# Mutations in a minibinder against NrdH-redoxin

The binder covers a surface of NrdH-redoxin from Micrococcales where a cysteine-bearing loop leads into a helix, beside a patch of leucine and aromatic side chains bordered by charged residues. The starting design is a 71-residue minibinder. All structures and effects described here are computational predictions, assessed at the interface rather than measured.

Target sequence: MTRVVLYGRAGCHLCDEAREVVRTVCAETGDAWHEVDIDAGTADGRDLVAELGELVPVVEVDGVQQGYWRIDAARLRRTLTSARPRPLA

Starting binder sequence: SNPSGKDIFEQIRRILRVFQRQLQAGEGDFSDEKIKMAQEIQQMVEQGPDEISEEKATEMLDRLADALQPA

Folding the sequences together gives this model.
């Protein structure tokens, strides 16, 4: 499954900008991502419009929300590179 | 149901509704300048959305998103 999910809507100005951020950052980090149109149907019985309709675009990494409306490329990059398993002493 | 497409004013209204709920709940860390800016945009949209160009509405949306996004 993909680590990064962008929740959005068709024709959404802020969503278009967020998509470019996610695409660019994930290409740099080598992480898979995909987009979910909240108007196109359910995911796992969730009512995405009720949950996220006022917040799109929303980005989740490993099921954890990373931001909404504006997606900060530097923060997303830090999350993706910091969340990778690293050997600890 | 929400219409899909380029409804910039609907996006503005959504951000403003979330912002108002956050203020009422004591959530968020909003300066007086951000609050004043959000209130001015709300008044402009309420008083005359038909007179606001798509370009200006997009600028207003961008200003709201920049100022009110979560920290």
């Amino acid at each position: 499954m993909t680590r990064v999910v962008l929740y959005g809507r068709a024709g959404c100005h802020l969503c278009d900008e967020a998509r470019e951020v996610v695409r660019t950052v994930c290409a740099e980090t080598g992480d898979a991502w995909h987009e979910v149109d909240i108007d196109a149907g359910t995911a796992d019985g969730r009512d995405l419009v009720a949950e996220l309709g006022e917040l799109v675009p929303v980005v989740e990494v490993d099921g954890v929300q990373q931001g909404y409306w504006r997606i900060d490329a530097a923060r997303l990059r830090r999350t993706l590179t910091s969340a990778r398993p690293r050997p600890l002493a | 149901s929400n219409p899909s497409g380029k409804d910039i004013f609907e996006q503005i209204r959504r951000i403003l509704r979330v912002f108002q709920r956050q203020l009422q709940a004591g959530e968020g860390d909003f300066s007086d300048e951000k609050i004043k800016m959000a209130q001015e945009i709300q008044q402009m949209v309420e008083q005359g959305p038909d007179e606001i160009s798509e370009e200006k509405a997009t600028e207003m949306l961008d200003r709201l998103a920049d100022a009110l996004q979560p920290a």

In binder helix 1, Gln11 rests against target Cys12, Ile15 and Val18 meet target Trp69, and Arg17 and Arg21 form salt bridges with target Glu54. In binder helix 3, Leu61 and Ala65 cover target Leu14, while Asp62 and Asp66 pair with target Arg70. Each mutant is made from and compared with the running best, initially this design.

Mutant 1. A65E, Q69F and P70G together are predicted to be severely damaging. Originally, binder Ala65 sits against target Leu14 and Arg70, while the tail residues Gln69 and Pro70 meet target Arg70 and Tyr68. The mutant has no reliable pose. Crowding at position 65 or a looser tail could be responsible.

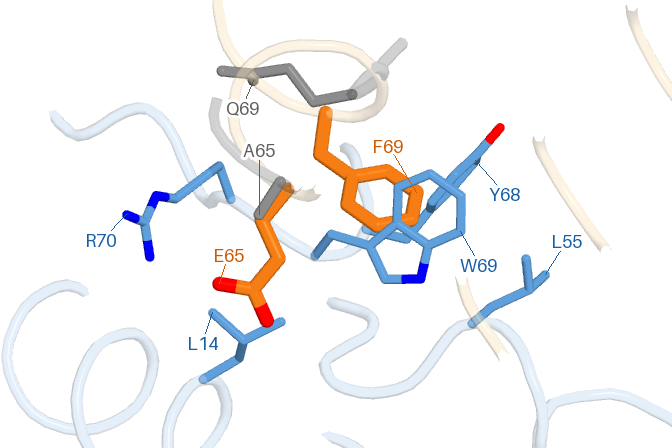
A65E and Q69F overlaid on the earlier pose near target Leu14, Trp69 and Arg70, with old side chains gray, new ones orange and target residues blue. Here and below, any dashes link polar atoms that lie close in one sampled model; the text follows the consensus of the predictions, so the two can differ.

Mutant 2. With P70W alone, predicted binding is much weaker. A bulky indole replaces the proline that lay against target Tyr68, and the binder can no longer be placed with confidence. The tail may depend on proline's compact, rigid ring.

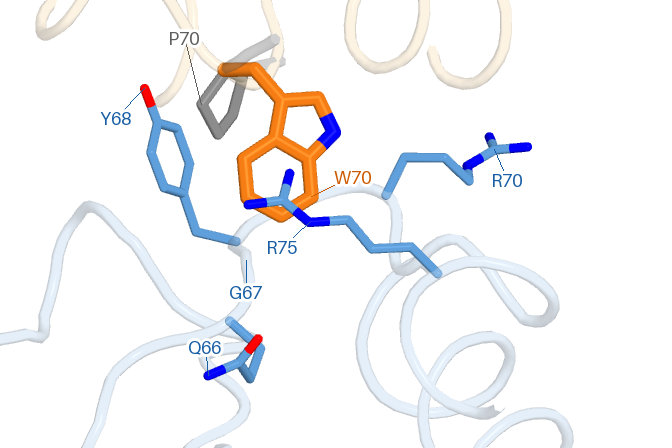
P70W near target Tyr68, Arg70 and Arg75.

Mutant 3. L68A, in helix 3, is computed to be highly unfavorable. Binder Leu68 only grazes target Trp69, whereas Ala68 and binder Phe19 both settle against it. However, target Tyr68 loses its hydrogen bond from binder Gln22 and its contact with Pro70, suggesting that the smaller side chain shifts how the binder sits.

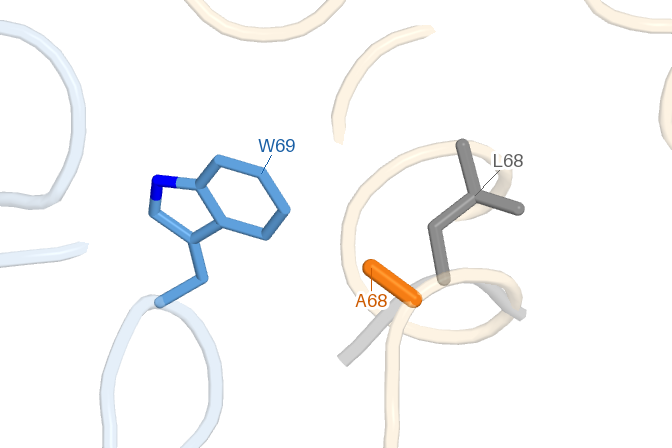
L68A beside target Trp69.

Mutant 4. With R14A, R21A and D62I, the modelled interaction gets much weaker. Binder position 14 still touches target Glu54, but Ala21 loses the salt bridge to it. Ile62 gives up the aspartate's hydrogen bond to target His13 and salt bridge to Arg70. These lost polar pairings are a plausible cause, although no mutation is isolated.

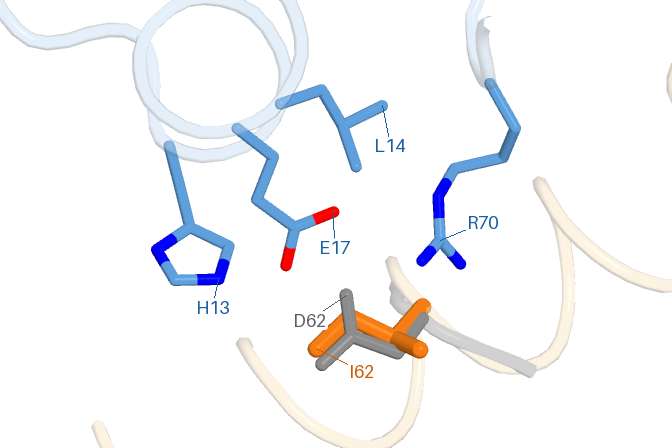
D62I among target His13, Glu17 and Arg70.

Mutant 5. P70A is predicted to be strongly damaging. Alanine still lies against target Tyr68, so the contacts do not explain the result. Since both a small and a large replacement fare badly, proline's restraint of the backbone may be what matters.

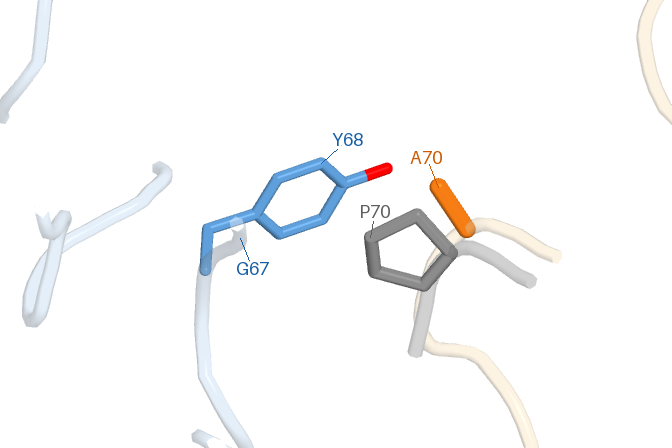
P70A beside target Gly67 and Tyr68.

Mutant 6. S4K is predicted to be tolerated, with essentially no change. Neither side chain at this position in the binder's N-terminal loop makes a lasting target contact. The mutation is not carried forward.

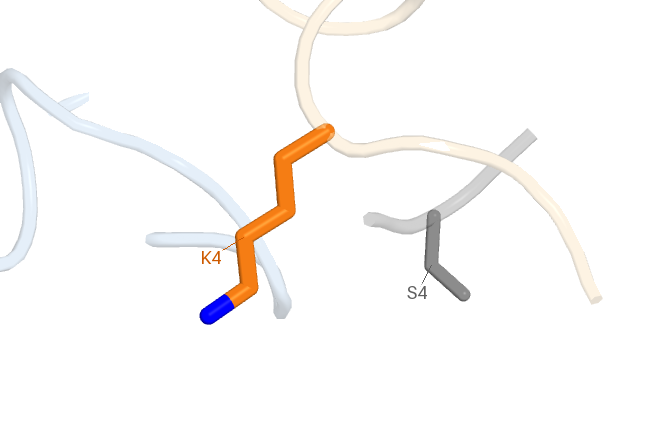
S4K, with the old binder overlaid on the new pose and no target residue close enough to draw.

Mutant 7. G5N, R21N and D62Q make predicted binding far weaker. Binder Gly5 has no stable target contact, but Arg21 and Asp62 pair with target Glu54 and Arg70. Neutral amides cannot reproduce those salt bridges, which may be why no dependable pose emerges.

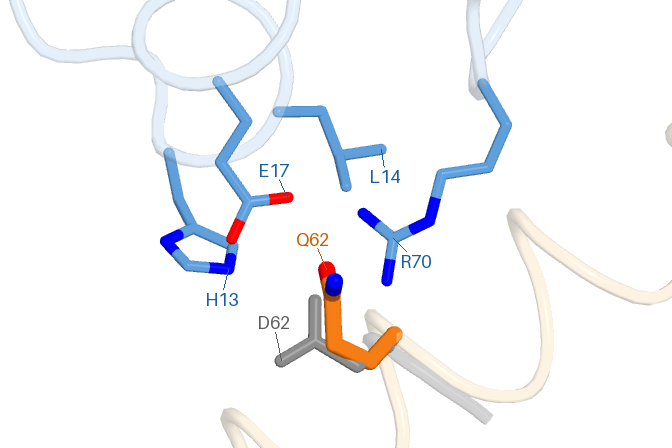
D62Q overlaid on the earlier pose near target His13, Glu17 and Arg70.

Mutant 8. G48D is computed to be about neutral. Neither glycine nor aspartate in this binder loop engages the target, which fits the lack of effect. The starting design remains the running best.

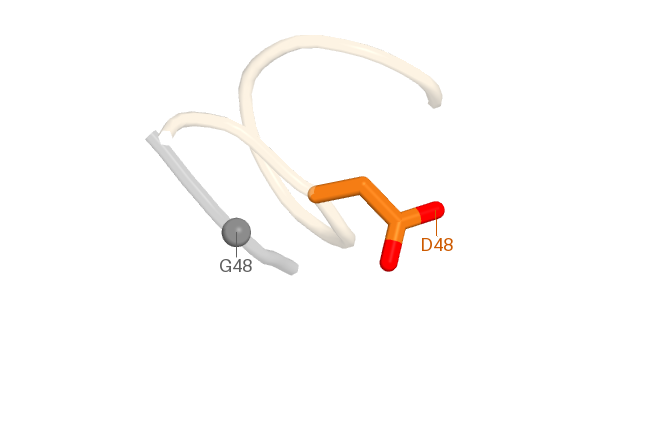
G48D, with no target residue close enough to draw.

Mutant 9. G5N, R17Y and D62Q are computed to be very unfavorable. The mutations remove the charges through which binder Arg17 and Asp62 pair with target Glu54 and Arg70, and the pose becomes uncertain. As in mutants 4 and 7, both charged sites change at once, so their contributions cannot be separated.

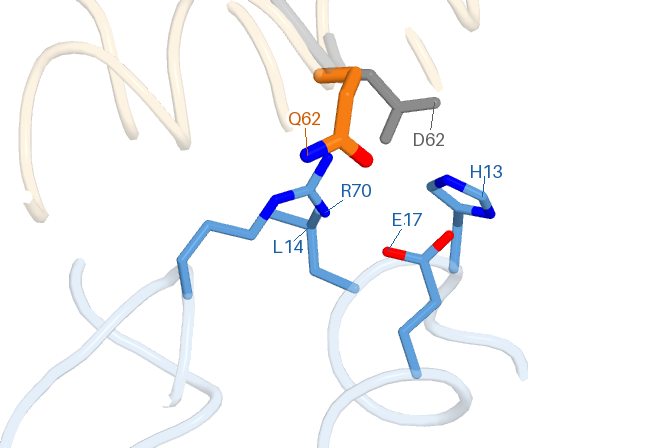
D62Q superimposed on the earlier pose beside target His13, Leu14 and Arg70.

Mutant 10. With G5Y, Q11K and P70I, the modelled interaction gets far weaker. Binder Gln11 and Pro70 previously touched target Cys12 and Tyr68, and the new contacts cannot be assigned reliably. Losing the proline could suffice, given mutants 2 and 5, so the effect of Lys11 is unresolved.

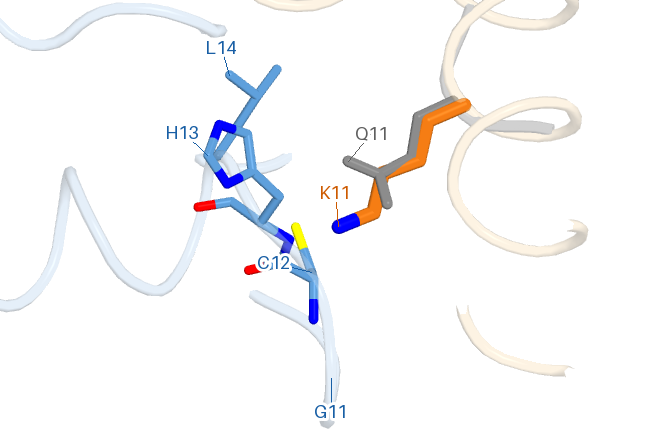
Q11K overlaid on the earlier pose near target Cys12, His13 and Leu14.

Mutant 11. Q11E is predicted to be advantageous. Binder Glu11 keeps the contact with target Cys12, adds one with His13, and hydrogen-bonds to the backbone of His13 and Leu14. Binder Ile8 also gains contact with target His13. These target residues begin a helix, where free backbone NH groups and the helix dipole probably suit a carboxylate better than a neutral amide. This mutant becomes the running best.

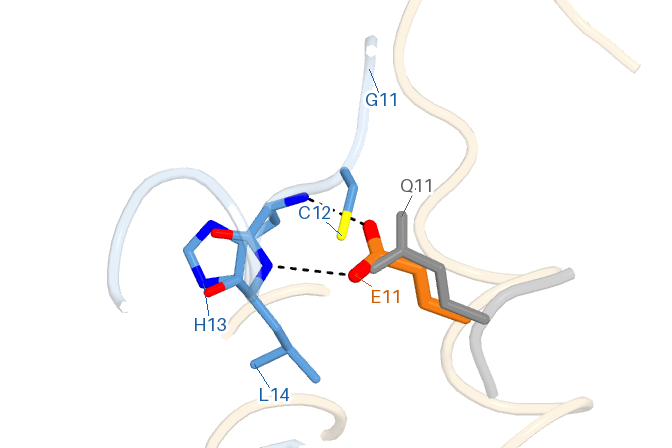
Q11E beside target Cys12, His13 and Leu14.

Mutant 12. E11H, I15Y and Q69W are predicted to be highly damaging. No trustworthy pose is obtained. Histidine lacks the carboxylate that bonded to the target backbone, and the larger aromatics may crowd target Trp69 and Arg70, where binder Ile15 and Gln69 rested.

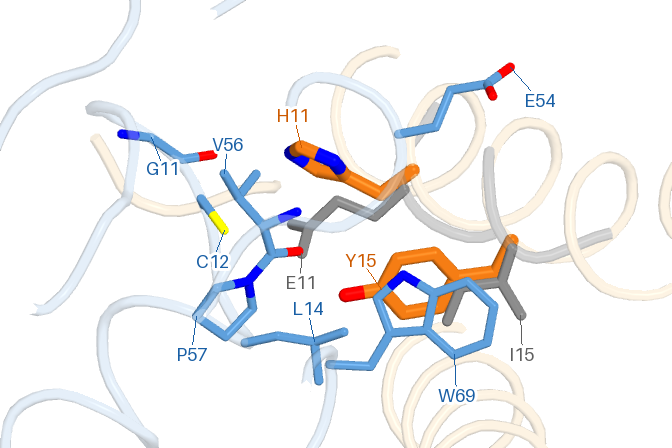
E11H and I15Y overlaid on the earlier pose near target Cys12, Leu14 and Trp69.

Mutant 13. With E11Q, A65L and P70A, predicted binding is much weaker. The binder's placement is uncertain, but two of the changes already have individual evidence against them: one reverses mutant 11 and another repeats mutant 5. Leu65 may also be too large for alanine's place against target Leu14 and Arg70.

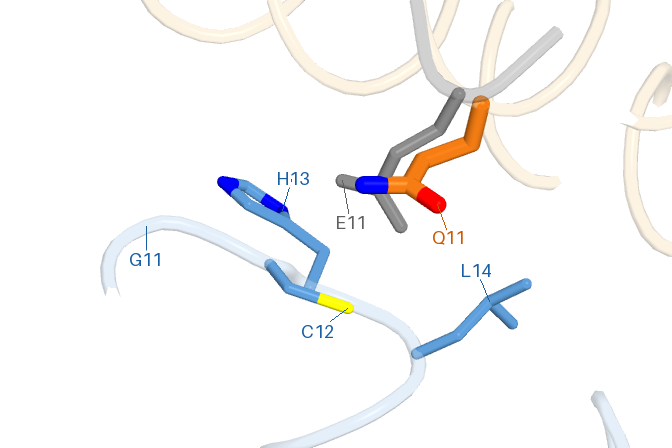
E11Q near target Cys12, His13 and Leu14.

Mutant 14. R14A, T58I and A71P together are computed to be favorable. In the running best, binder Arg14 lies against the similarly charged target Arg9, whereas Ala14 touches Glu54 instead, plausibly relieving repulsion. Ile58 keeps threonine's contact with target His13 using a more hydrophobic side chain. Pro71 only brushes target Arg75, to which the Ala71 backbone hydrogen-bonded, and binder Asp62 loses its hydrogen bond to target His13.

All three mutations are carried forward, with none individually credited. The presence of R14A here suggests that the loss in mutant 4 owes more to R21A or D62I.

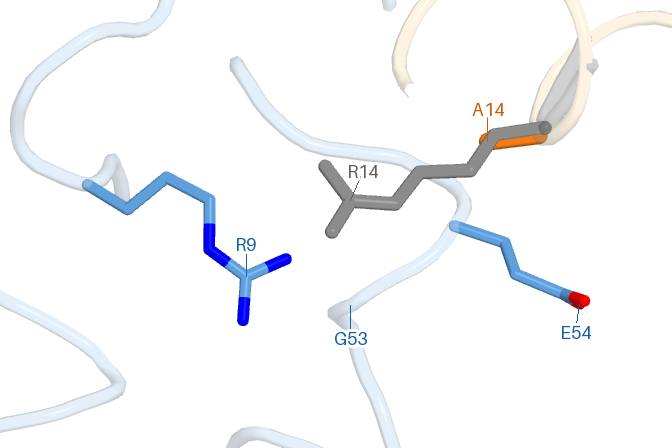
R14A near target Arg9 and Glu54.

Mutant 15. With E10R, Q22K and Q69A, the modelled interaction gets stronger. Binder Ala69 touches target Trp69 as well as Arg70, perhaps because a smaller side chain lets the tail sit closer, and binder Asp62 regains its hydrogen bond to target His13. However, Lys22 loses glutamine's hydrogen bond to target Tyr68, and Arg10 brings a positive charge near target Arg9, where Glu10 had no persistent contact. The contacts therefore explain the gain only in part. All three mutations join the running best.

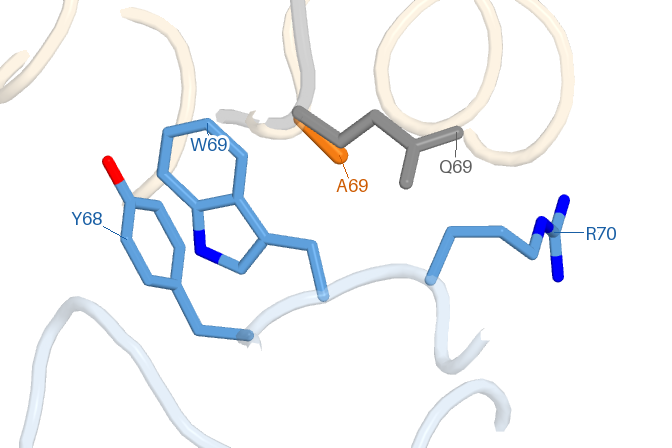
Q69A beside target Tyr68, Trp69 and Arg70.

Mutant 16. D7F, E11M and D62R are predicted to be severely damaging. The mutant has no well-defined pose, so the fate of the backbone hydrogen bond between binder Asp7 and target Gly11 is unknown. Methionine cannot replace Glu11's hydrogen bonds, and Arg62 would face target Arg70 with a like charge instead of forming a salt bridge. Either change could contribute.

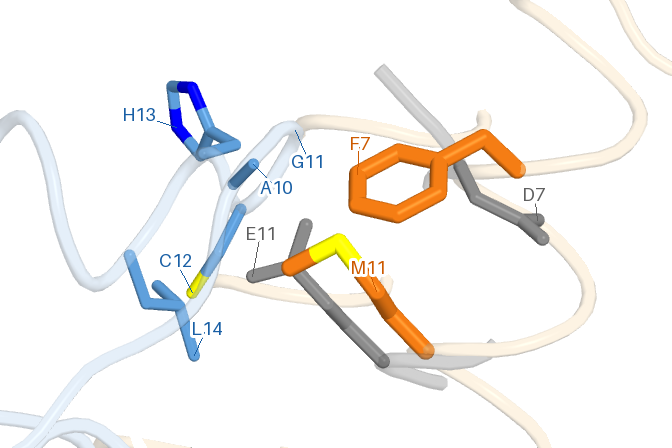
E11M and D7F overlaid on the earlier pose near target Gly11, Cys12 and His13.

Mutant 17. R10A, I15L and A65L leave predicted binding far weaker. Although Ala10 removes a like charge near target Arg9, the binder cannot be positioned reliably. Leu15 may fit target Trp69 less well than isoleucine, and Leu65 may crowd target Leu14 and Arg70. Every mutant that enlarges Ala65 fares badly, but none changes it alone.

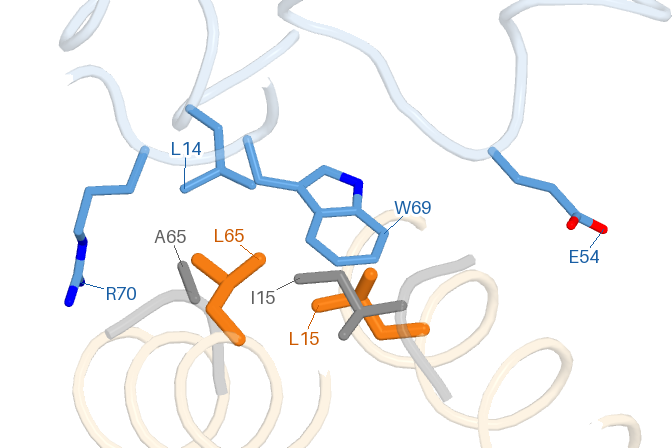
A65L and I15L near target Leu14, Trp69 and Arg70.

The best design overall is mutant 15, which carries E10R, Q11E, R14A, Q22K, T58I, Q69A and A71P. Its predicted binding is much stronger than that of the starting design, and its interface is modelled with confidence. In this model, binder Lys6 also forms a salt bridge with target Asp16, and the Pro71 backbone hydrogen-bonds to target Arg75.

Final binder sequence: SNPSGKDIFREIRAILRVFQRKLQAGEGDFSDEKIKMAQEIQQMVEQGPDEISEEKAIEMLDRLADALAPP

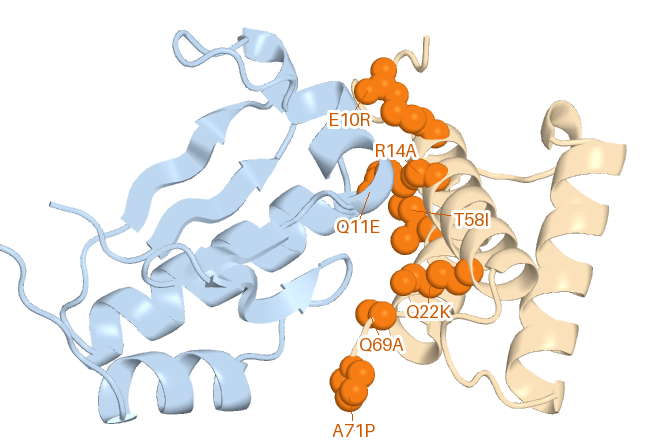
The whole final complex, with the target pale blue, the binder pale orange and side chains that differ from the start shown as orange spheres.

Against this target, the predictions most clearly favor glutamate at binder position 11, accepting hydrogen bonds from the backbone of target His13 and Leu14, together with proline at 70 against target Tyr68 and leucine rather than alanine at 68. Single mutations support each of these choices. The modelled hydrophobic contact rests on binder Ile15 and Val18 against target Trp69, and on binder Ile8, Ile58 and Leu61 around target His13.

With less certainty, because the evidence comes from combined mutations, the predictions favor arginines at binder positions 17 and 21 facing target Glu54, and aspartate at 62 facing target Arg70 alongside the untested Asp66. They also favor small side chains at 14, 65 and 69. The changes they disfavor are replacing Pro70, trimming Leu68, removing the carboxylate at 11, stripping the salt bridges to target Glu54 and Arg70, and adding bulk at 65 or 69.